# Shaping a minibinder against a fungal ribonuclease H

The target is ribonuclease H from Coemansia guatemalensis, possibly a single domain of the protein. Enzymes of this family cut the RNA strand of RNA–DNA hybrids. The binding site spans a patch of β-sheet, its adjoining loops and a neighboring helical surface.

Target sequence: MTIIYVDGSCVNVGTPNAVTAVGVYFGEGDRRNYSGKITGSIRDSNLAELEAVRRALIQLELDKPCDPNHLVIIRTDSQYAIDVVDKFSKAGARCPTSCCGVEYEIANDIVMRVRNLRCQVTLEKVRTNGGNTDHSMAHNLAIAAARA

Starting design, a 72-residue minibinder: SREPVGPIYLDEARGGEVFVRVERDGDRFSARVVEPEGASPEIRALAEEMRDADAARLARLLRELRELARRQ

This is the structural model for those sequences.
């Protein structure tokens, strides 16, 4: 079983200088760890959290786990990201003509990546009671990138 | 205490949605089929084996469910 922690953050919210970023934490010293700004026009913290899930899948594909009996859990504190992935998974990986926005692009890519991976991937909500140090590592990676 | 794990979709041909709700308690998992639509009896029977599983067993049973759904 592999557990991946993700965080999407936005600094300077509501200003022209707003920056969104992603942190992905596989574990200490893991080469798949990621810290980076989100390029383009995303300035919404919810969309940043959704992008963080997509980035986790991209980083996971670096090793391309080939074992179909392997479970991967992506842990997020974003109920928004969980609900969006849930909604788009139920609708299938199809674009209705009326919903071709950024949320759809990210969510559709997530669903397609999950379906195409050999391992089994699912999401889990991180409890926000302050006891999860590994989620704090993902948060620190996102903030570091946003404030660079 | 139990934590919900996100949904796992079994891609039935063309438009059947098979939705498996998974919950985790430490290193143990439980799963059940949650209808919106017609999961076959075979899919439902296989999902019942996920009532108490470790991660390796869960992943294997999920793969078998996914393969079974594709054939139907």

Nothing here is measured: the structures are predicted, and every effect on binding is a computational judgment of the modelled interface. Each trial modifies the working design, the best one so far, and is compared with it. All changes are in the binder.

## The first strands and the N-terminal loop

Trial 1, Y9M/E17I, is expected to hurt. In the binder's first strand, Tyr9 hydrogen-bonds to the target's Asp86 and rests against Ser89 and Lys90, while Glu17 in the second strand has no stable partner. The variant cannot be placed reliably on the target. Methionine lacks tyrosine's ring and hydroxyl, a plausible cause, although the changes are not tested separately.

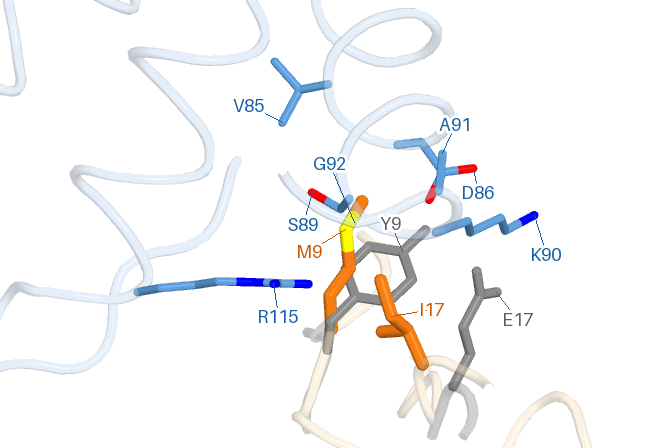
Y9M/E17I laid onto the earlier pose near target Asp86, Ser89 and Lys90, with old side chains gray, new ones orange and target residues blue. Throughout, dashed lines are the polar contacts of just the one model drawn; a bond that most other predictions lack is treated as absent in the text.

Trial 2, E3D/R63H, is expected to help and becomes the working design. In the N-terminal loop, Glu3 forms a salt bridge with the target's Arg75 but lies near the like-charged Glu124. The shorter Asp3 pairs with target Arg127 instead, perhaps easing that repulsion. His63, in the binder's second helix, keeps arginine's contact with target Pro68. Binder Tyr9 also shifts, gaining target Arg115 while losing Lys90 and a hydrogen bond to Asp86.

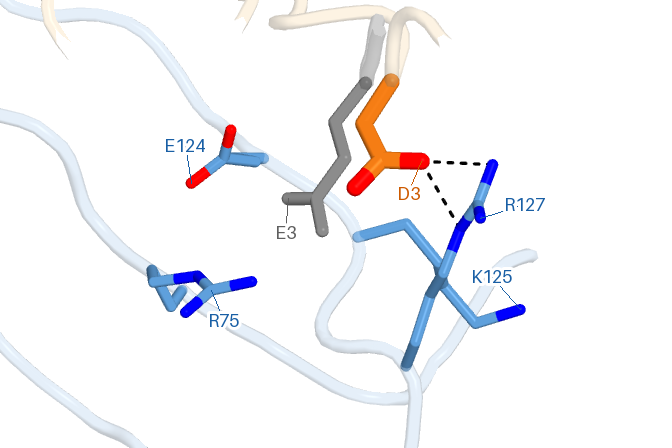
E3D with target Arg75, Glu124, Lys125 and Arg127.

In trial 3, V5L is expected to hurt badly. Loop residue Val5 lies against the target's Glu124, and with leucine no dependable pose emerges. Leucine is only one carbon larger, and the contacts do not explain so large an effect in this design.

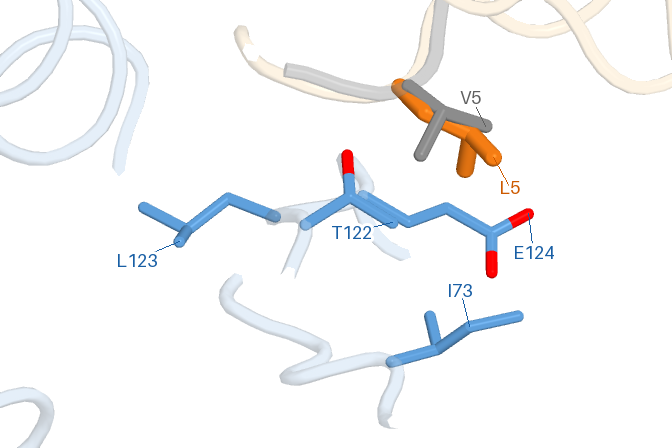
V5L beside target Ile73, Thr122, Leu123 and Glu124.

Trial 4, R2Q/R24E, is also expected to hurt badly. Binder Arg2 only grazes target Arg127, but Arg24 in the second strand forms a salt bridge with target Glu124, despite the nearby Arg75. The variant has no trustworthy pose. Reversing the charge at 24 would set one carboxylate against another, making it the likelier culprit.

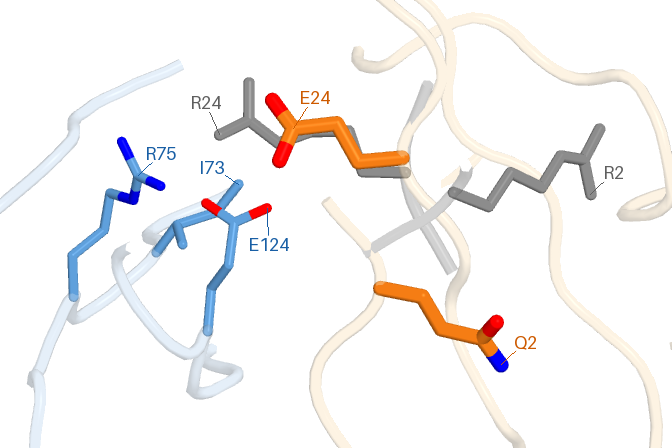
R2Q/R24E laid onto the earlier pose near target Ile73, Arg75 and Glu124.

## The strand edge and the Pro68 loop

Trial 5 combines G6N/H63Y and is expected to hurt. The backbone of binder Gly6 hydrogen-bonds to target Thr122. Asn6 gives up that bond, touching target Ile82 and Asp86 and bonding to the Ile82 backbone. Tyr63 meets target Pro68 as histidine does. The new contacts may not repay the lost bond, but either change could be responsible.

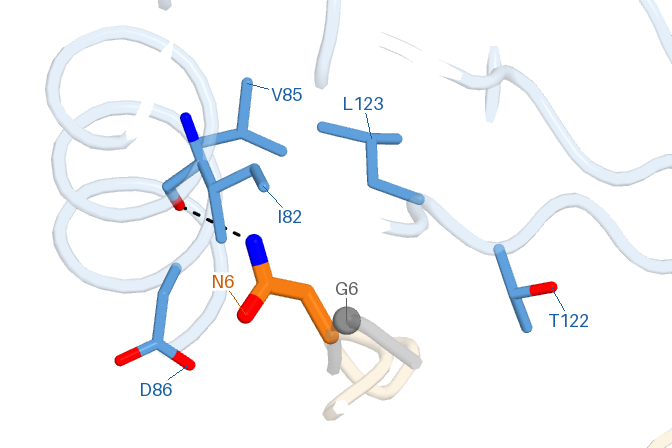
G6N among target Ile82, Val85, Asp86, Thr122 and Leu123.

H63F, in trial 6, is expected to make little difference, so His63 stays. Both rings lie against the target's Pro68, suggesting that this contact does not depend on histidine's polar nitrogens.

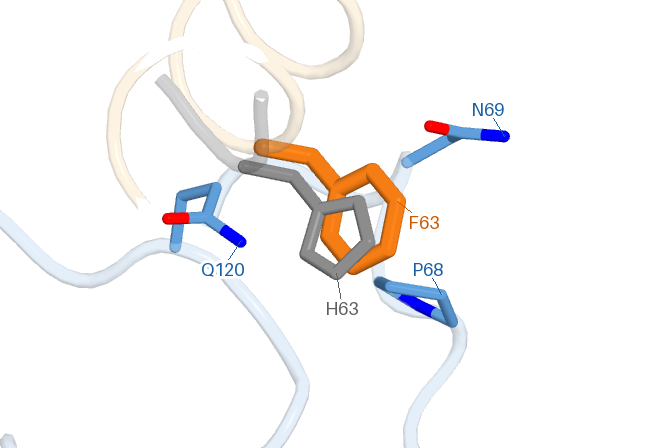
H63F near target Pro68, Asn69 and Gln120.

Trial 7, D3N/G6N, is expected to help, and both changes are kept. Asn3 still touches target Arg127, without the salt bridge. This time Asn6 replaces glycine's bond to target Thr122 with a backbone-to-backbone hydrogen bond to Leu123. Binder Ile8 also gains a backbone bond to target Val121 and contacts with Val85 and Val114. Better pairing along the target's strand edge may explain the gain, though neither change can claim it alone.

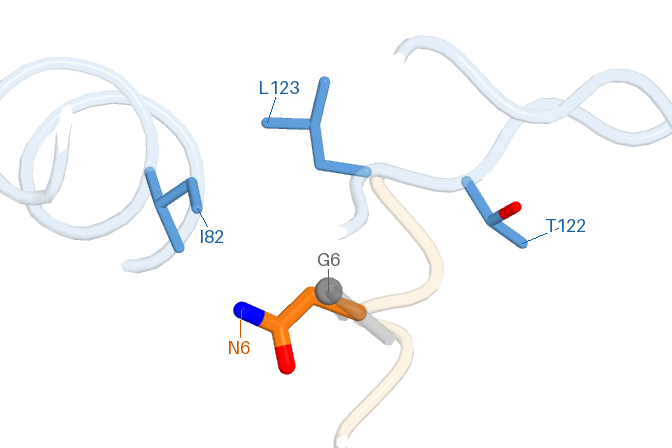
G6N with target Ile82, Thr122 and Leu123.

With N6D/I8D, trial 8 is expected to hurt severely. Binder Asn6 pairs with the target's Leu123 backbone, and Ile8 in the first strand nestles among Val85, Val114, Val121 and Leu123. No reliable complex is predicted with the aspartates, whose charges would be costly to bury here.

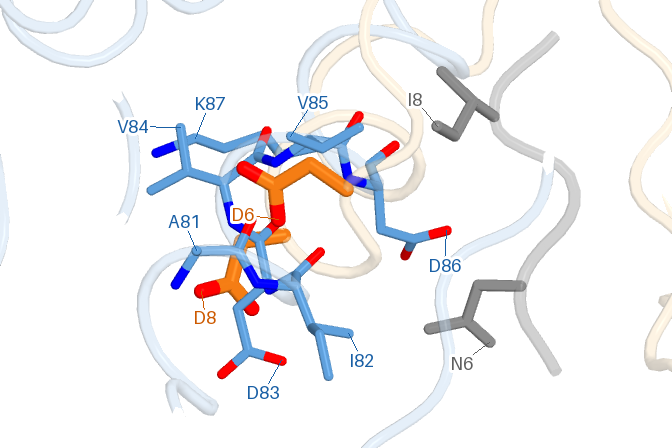
N6D/I8D laid onto the earlier pose beside target Ile82, Val85 and Asp86.

Trial 9 makes I8D alone and is again expected to hurt severely, with no credible pose. This change is therefore enough by itself to disrupt the model. The target's valines and leucine suit isoleucine's hydrocarbon side chain, but probably cannot compensate a carboxylate for the water it loses.

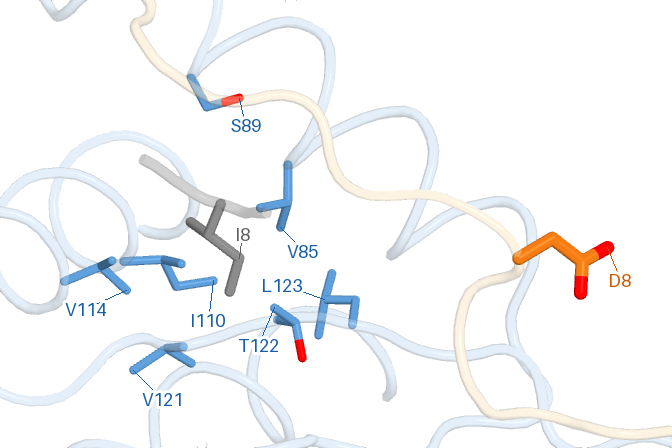
I8D laid onto the earlier pose among target Val85, Val114, Val121 and Leu123.

V5L returns in trial 10, where it is expected to help and joins the working design. Val5 now touches target Thr122 and Glu124, whereas Leu5 reaches Ile73 and Glu124. Binder Phe19 loses target Lys90, and binder Arg60 loses Asn69. The only sequence differences from trial 3 are Asn3 and Asn6, which may position the loop so that a longer nonpolar side chain fits. A change rejected in one background can be worth trying in another.

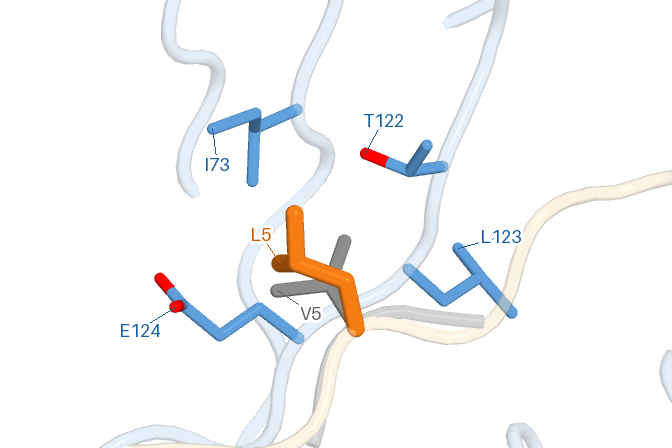
V5L against target Ile73, Thr122, Leu123 and Glu124.

Trial 11, V18L/H63R, is expected to leave binding about the same and is not kept. Neither valine nor leucine at 18, in the second strand, has a lasting target contact, and Arg63 touches target Pro68 just as histidine does. Binder Asn6 picks up a contact with target Leu123, to no evident benefit.

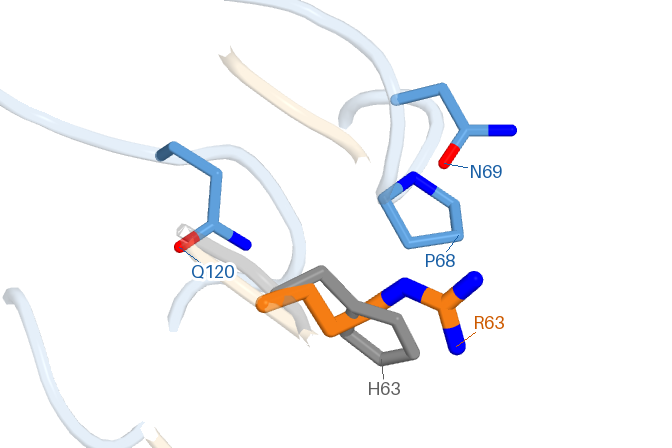
H63R beside target Pro68, Asn69 and Gln120.

In trial 12, N6G/V18L is expected to hurt greatly. Binder Asn6 touches target Ile82 and pairs with the Leu123 backbone, while Val18 has no steady partner. The variant has no reliable placement. Since V18L was tolerated in trial 11, suspicion falls on glycine. It served in earlier designs, but its flexibility and missing side chain may be costly next to Leu5.

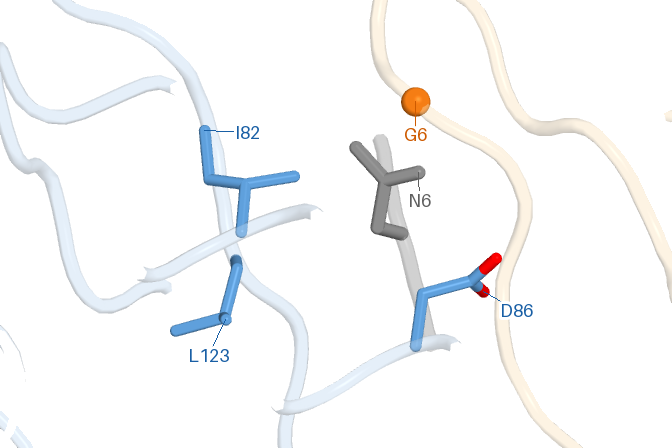
N6G laid onto the earlier pose near target Ile82, Asp86 and Leu123.

## The strands facing Lys90

Trial 13, A13R/H63R, is expected to hurt heavily and gives no dependable pose. Ala13, in the first strand, makes no regular target contact, and His63 rests on target Pro68. Arg63 has been tolerated before, which points toward the bulky, charged Arg13, but the contacts offer no explanation.

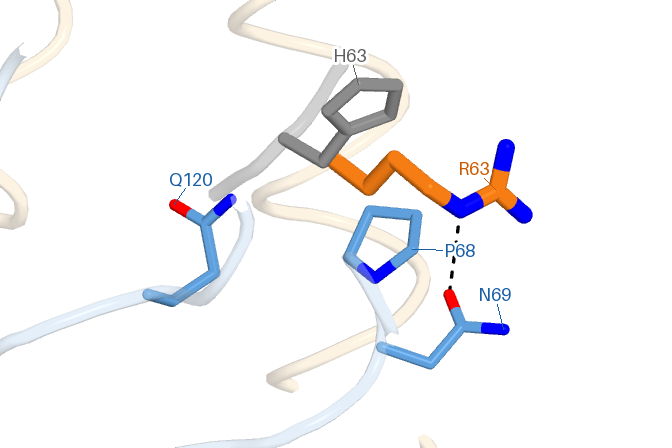
H63R with target Pro68, Asn69 and Gln120.

Trial 14 brings D11S/E17H, which is expected to help and is carried forward. Asp11, in the first strand, brushes target Ser89, Lys90 and Ala91, whereas Ser11 has no steady contact. His17 lies against Lys90, as Glu17 does by this stage. Binder Asn6 gains hydrogen bonds to the target's Ile82 backbone and Thr122, plus contact with Leu123. Meanwhile, binder Pro7 leaves Thr122 and Ile8 leaves Val85 and Val114. The benefit may come from this resettling, since removing acids near a lysine is no obvious gain.

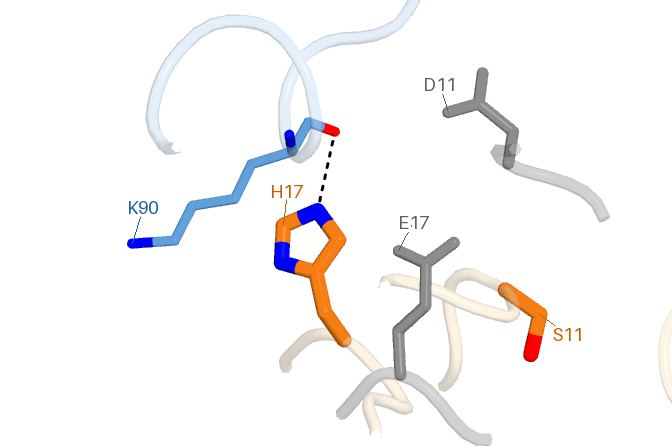
D11S/E17H near target Lys90, with the old binder laid onto the new pose.

## The second helix and the target's sheet

A55F/R66A, in trial 15, is expected to hurt badly. Within the binder's second helix, Ala55 fits against target Met1 and Leu71, and Arg66 hydrogen-bonds to target Gln120. The variant finds no convincing pose. Phenylalanine may crowd a close fit, alanine cannot supply arginine's hydrogen bond, and either could be decisive.

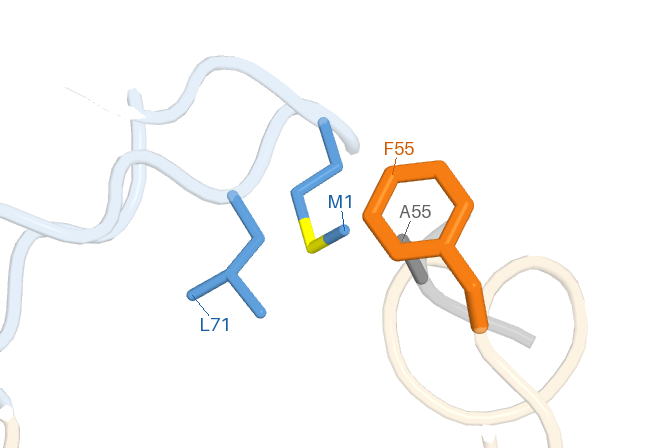
A55F facing target Met1 and Leu71.

Trial 16, L5T/H63Y, is expected to hurt considerably. Thr5 touches target Thr122 and Glu124, as Leu5 now does, and Tyr63 keeps target Pro68 while adding a hydrogen bond to Arg118. Binder Arg66 gains bonds to the target backbone at Arg115 and Leu117, and Phe19 regains Lys90. However, binder Asn6 loses contact with target Ile82, and Tyr9 lets go of Asp86. The binder appears to shift away from the helical surface, a cost the new hydrogen bonds seemingly do not cover.

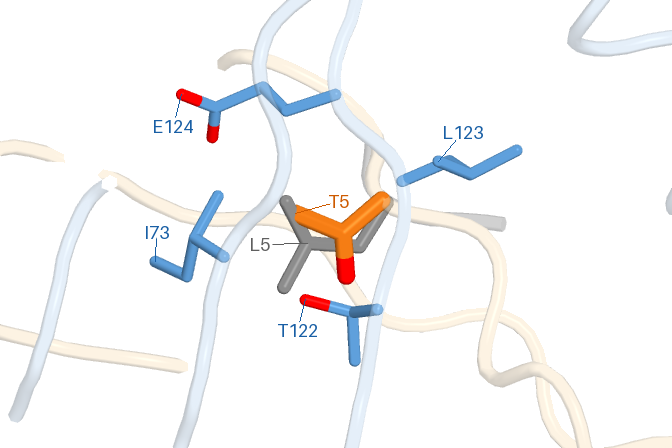
L5T near target Ile73, Thr122, Leu123 and Glu124.

In trial 17, L5N/A59L is expected to hurt sharply, leaving no reliable complex. Asparagine puts a polar amide where Leu5 meets target Thr122 and Glu124. Ala59, in the second helix, is enclosed by target Asn69, His70, Leu71 and Gln120, where leucine may simply not fit. The pair does not reveal which matters more.

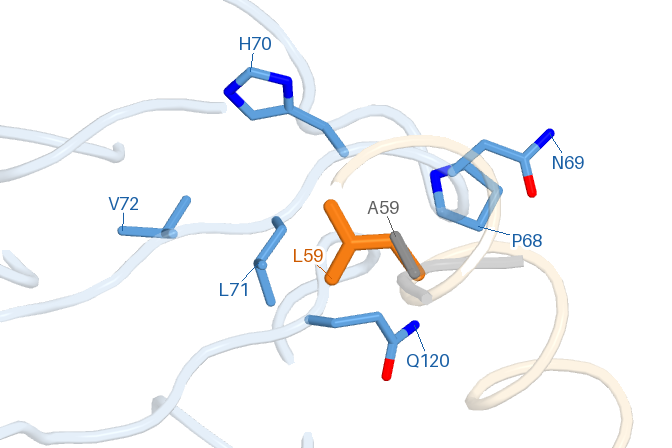
A59L laid onto the earlier pose among target Asn69, His70, Leu71 and Gln120.

Trial 18, R24L/R60M, is expected to hurt badly as well. Binder Arg24 bridges to target Glu124, and Arg60 in the second helix touches target Asn69. With both made nonpolar, the pose becomes uncertain. Leucine would remove any repulsion from target Arg75, but it also removes the salt bridge. As in trial 4, that bridge seems important, though position 24 is never changed alone.

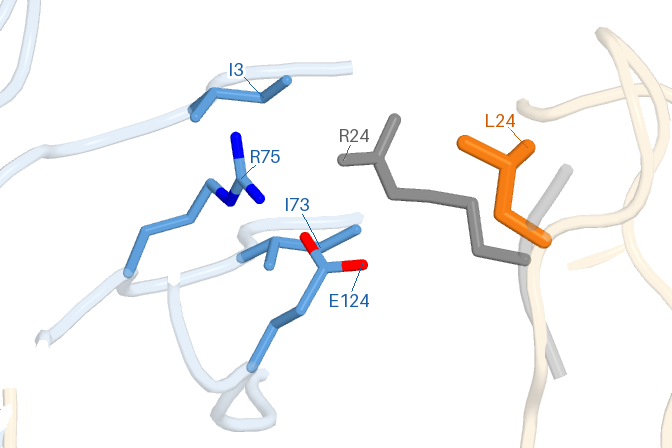
R24L laid onto the earlier pose near target Ile3, Ile73, Arg75 and Glu124.

D27Y, in trial 19, is expected to hurt severely. Asp27 sits in the loop between the binder's second and third strands, with no steady target contact, yet the variant has no credible pose. The interface does not explain this. Aspartate often suits tight turns, so the effect could lie in the binder's own fold.

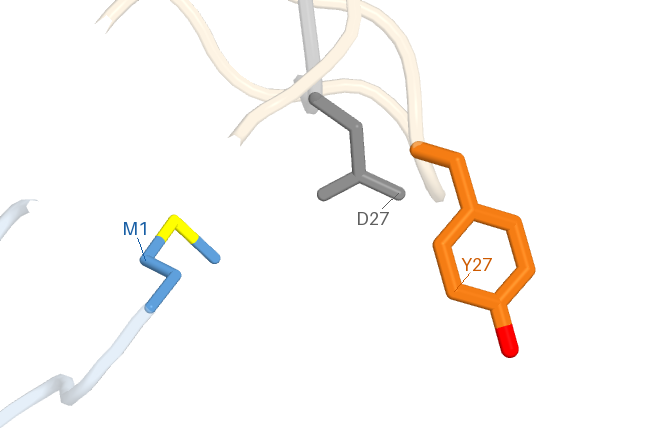
D27Y near target Met1.

## What the interface asks of a binder

The best design is the one from trial 14, carrying E3N/V5L/G6N/D11S/E17H/R63H relative to the start. It is expected to bind far better than the starting design, and its interface is predicted with confidence.

Final sequence: SRNPLNPIYLSEARGGHVFVRVERDGDRFSARVVEPEGASPEIRALAEEMRDADAARLARLLHELRELARRQ

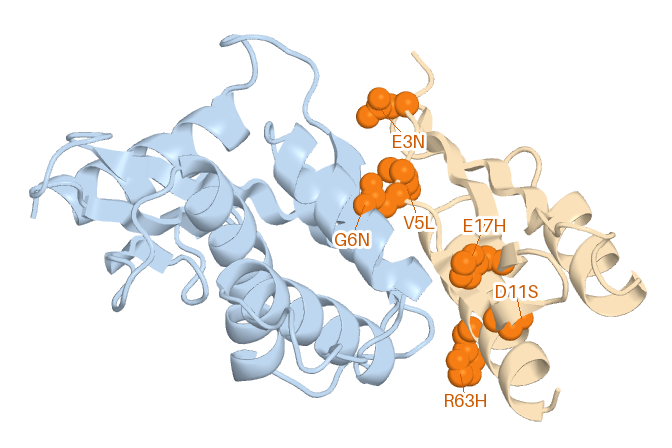
The final complex, with the target pale blue, the binder pale orange and side chains that differ from the start as orange spheres.

The predictions favor a binder loop that pairs with the target's strand edge at Thr122 and Leu123. Asn6 provides backbone bonds there and reaches target Ile82, Leu5 covers Thr122 and Glu124, and the neutral Asn3 hydrogen-bonds to Glu124 and Arg127. These residues are best treated as a set, since leucine at 5 is favored only with both asparagines present.

Toward the target's helices, the predictions favor keeping binder position 8 hydrophobic and Tyr9 against Asp86, Ser89 and Lys90, with His17 also meeting Lys90. On the sheet, they favor a positive side chain at binder position 24 to pair with target Glu124.

The favored design covers the target's Met1, Leu71 and Ile73 patch with nonpolar residues, including Phe29 and Leu58, which no trial varies. It keeps small alanines at 55 and 59, and Arg66 as a hydrogen-bond donor to target Gln120. Position 63 is more forgiving, accepting histidine, phenylalanine or arginine against target Pro68.

The clearest changes to avoid are aspartate at binder position 8 and tyrosine at 27, each tested alone. With less certainty, the predictions also disfavor polar residues at 5, glycine at 6 in the finished loop, arginine at 13, bulk at 55 or 59, and loss of Tyr9 or Arg24.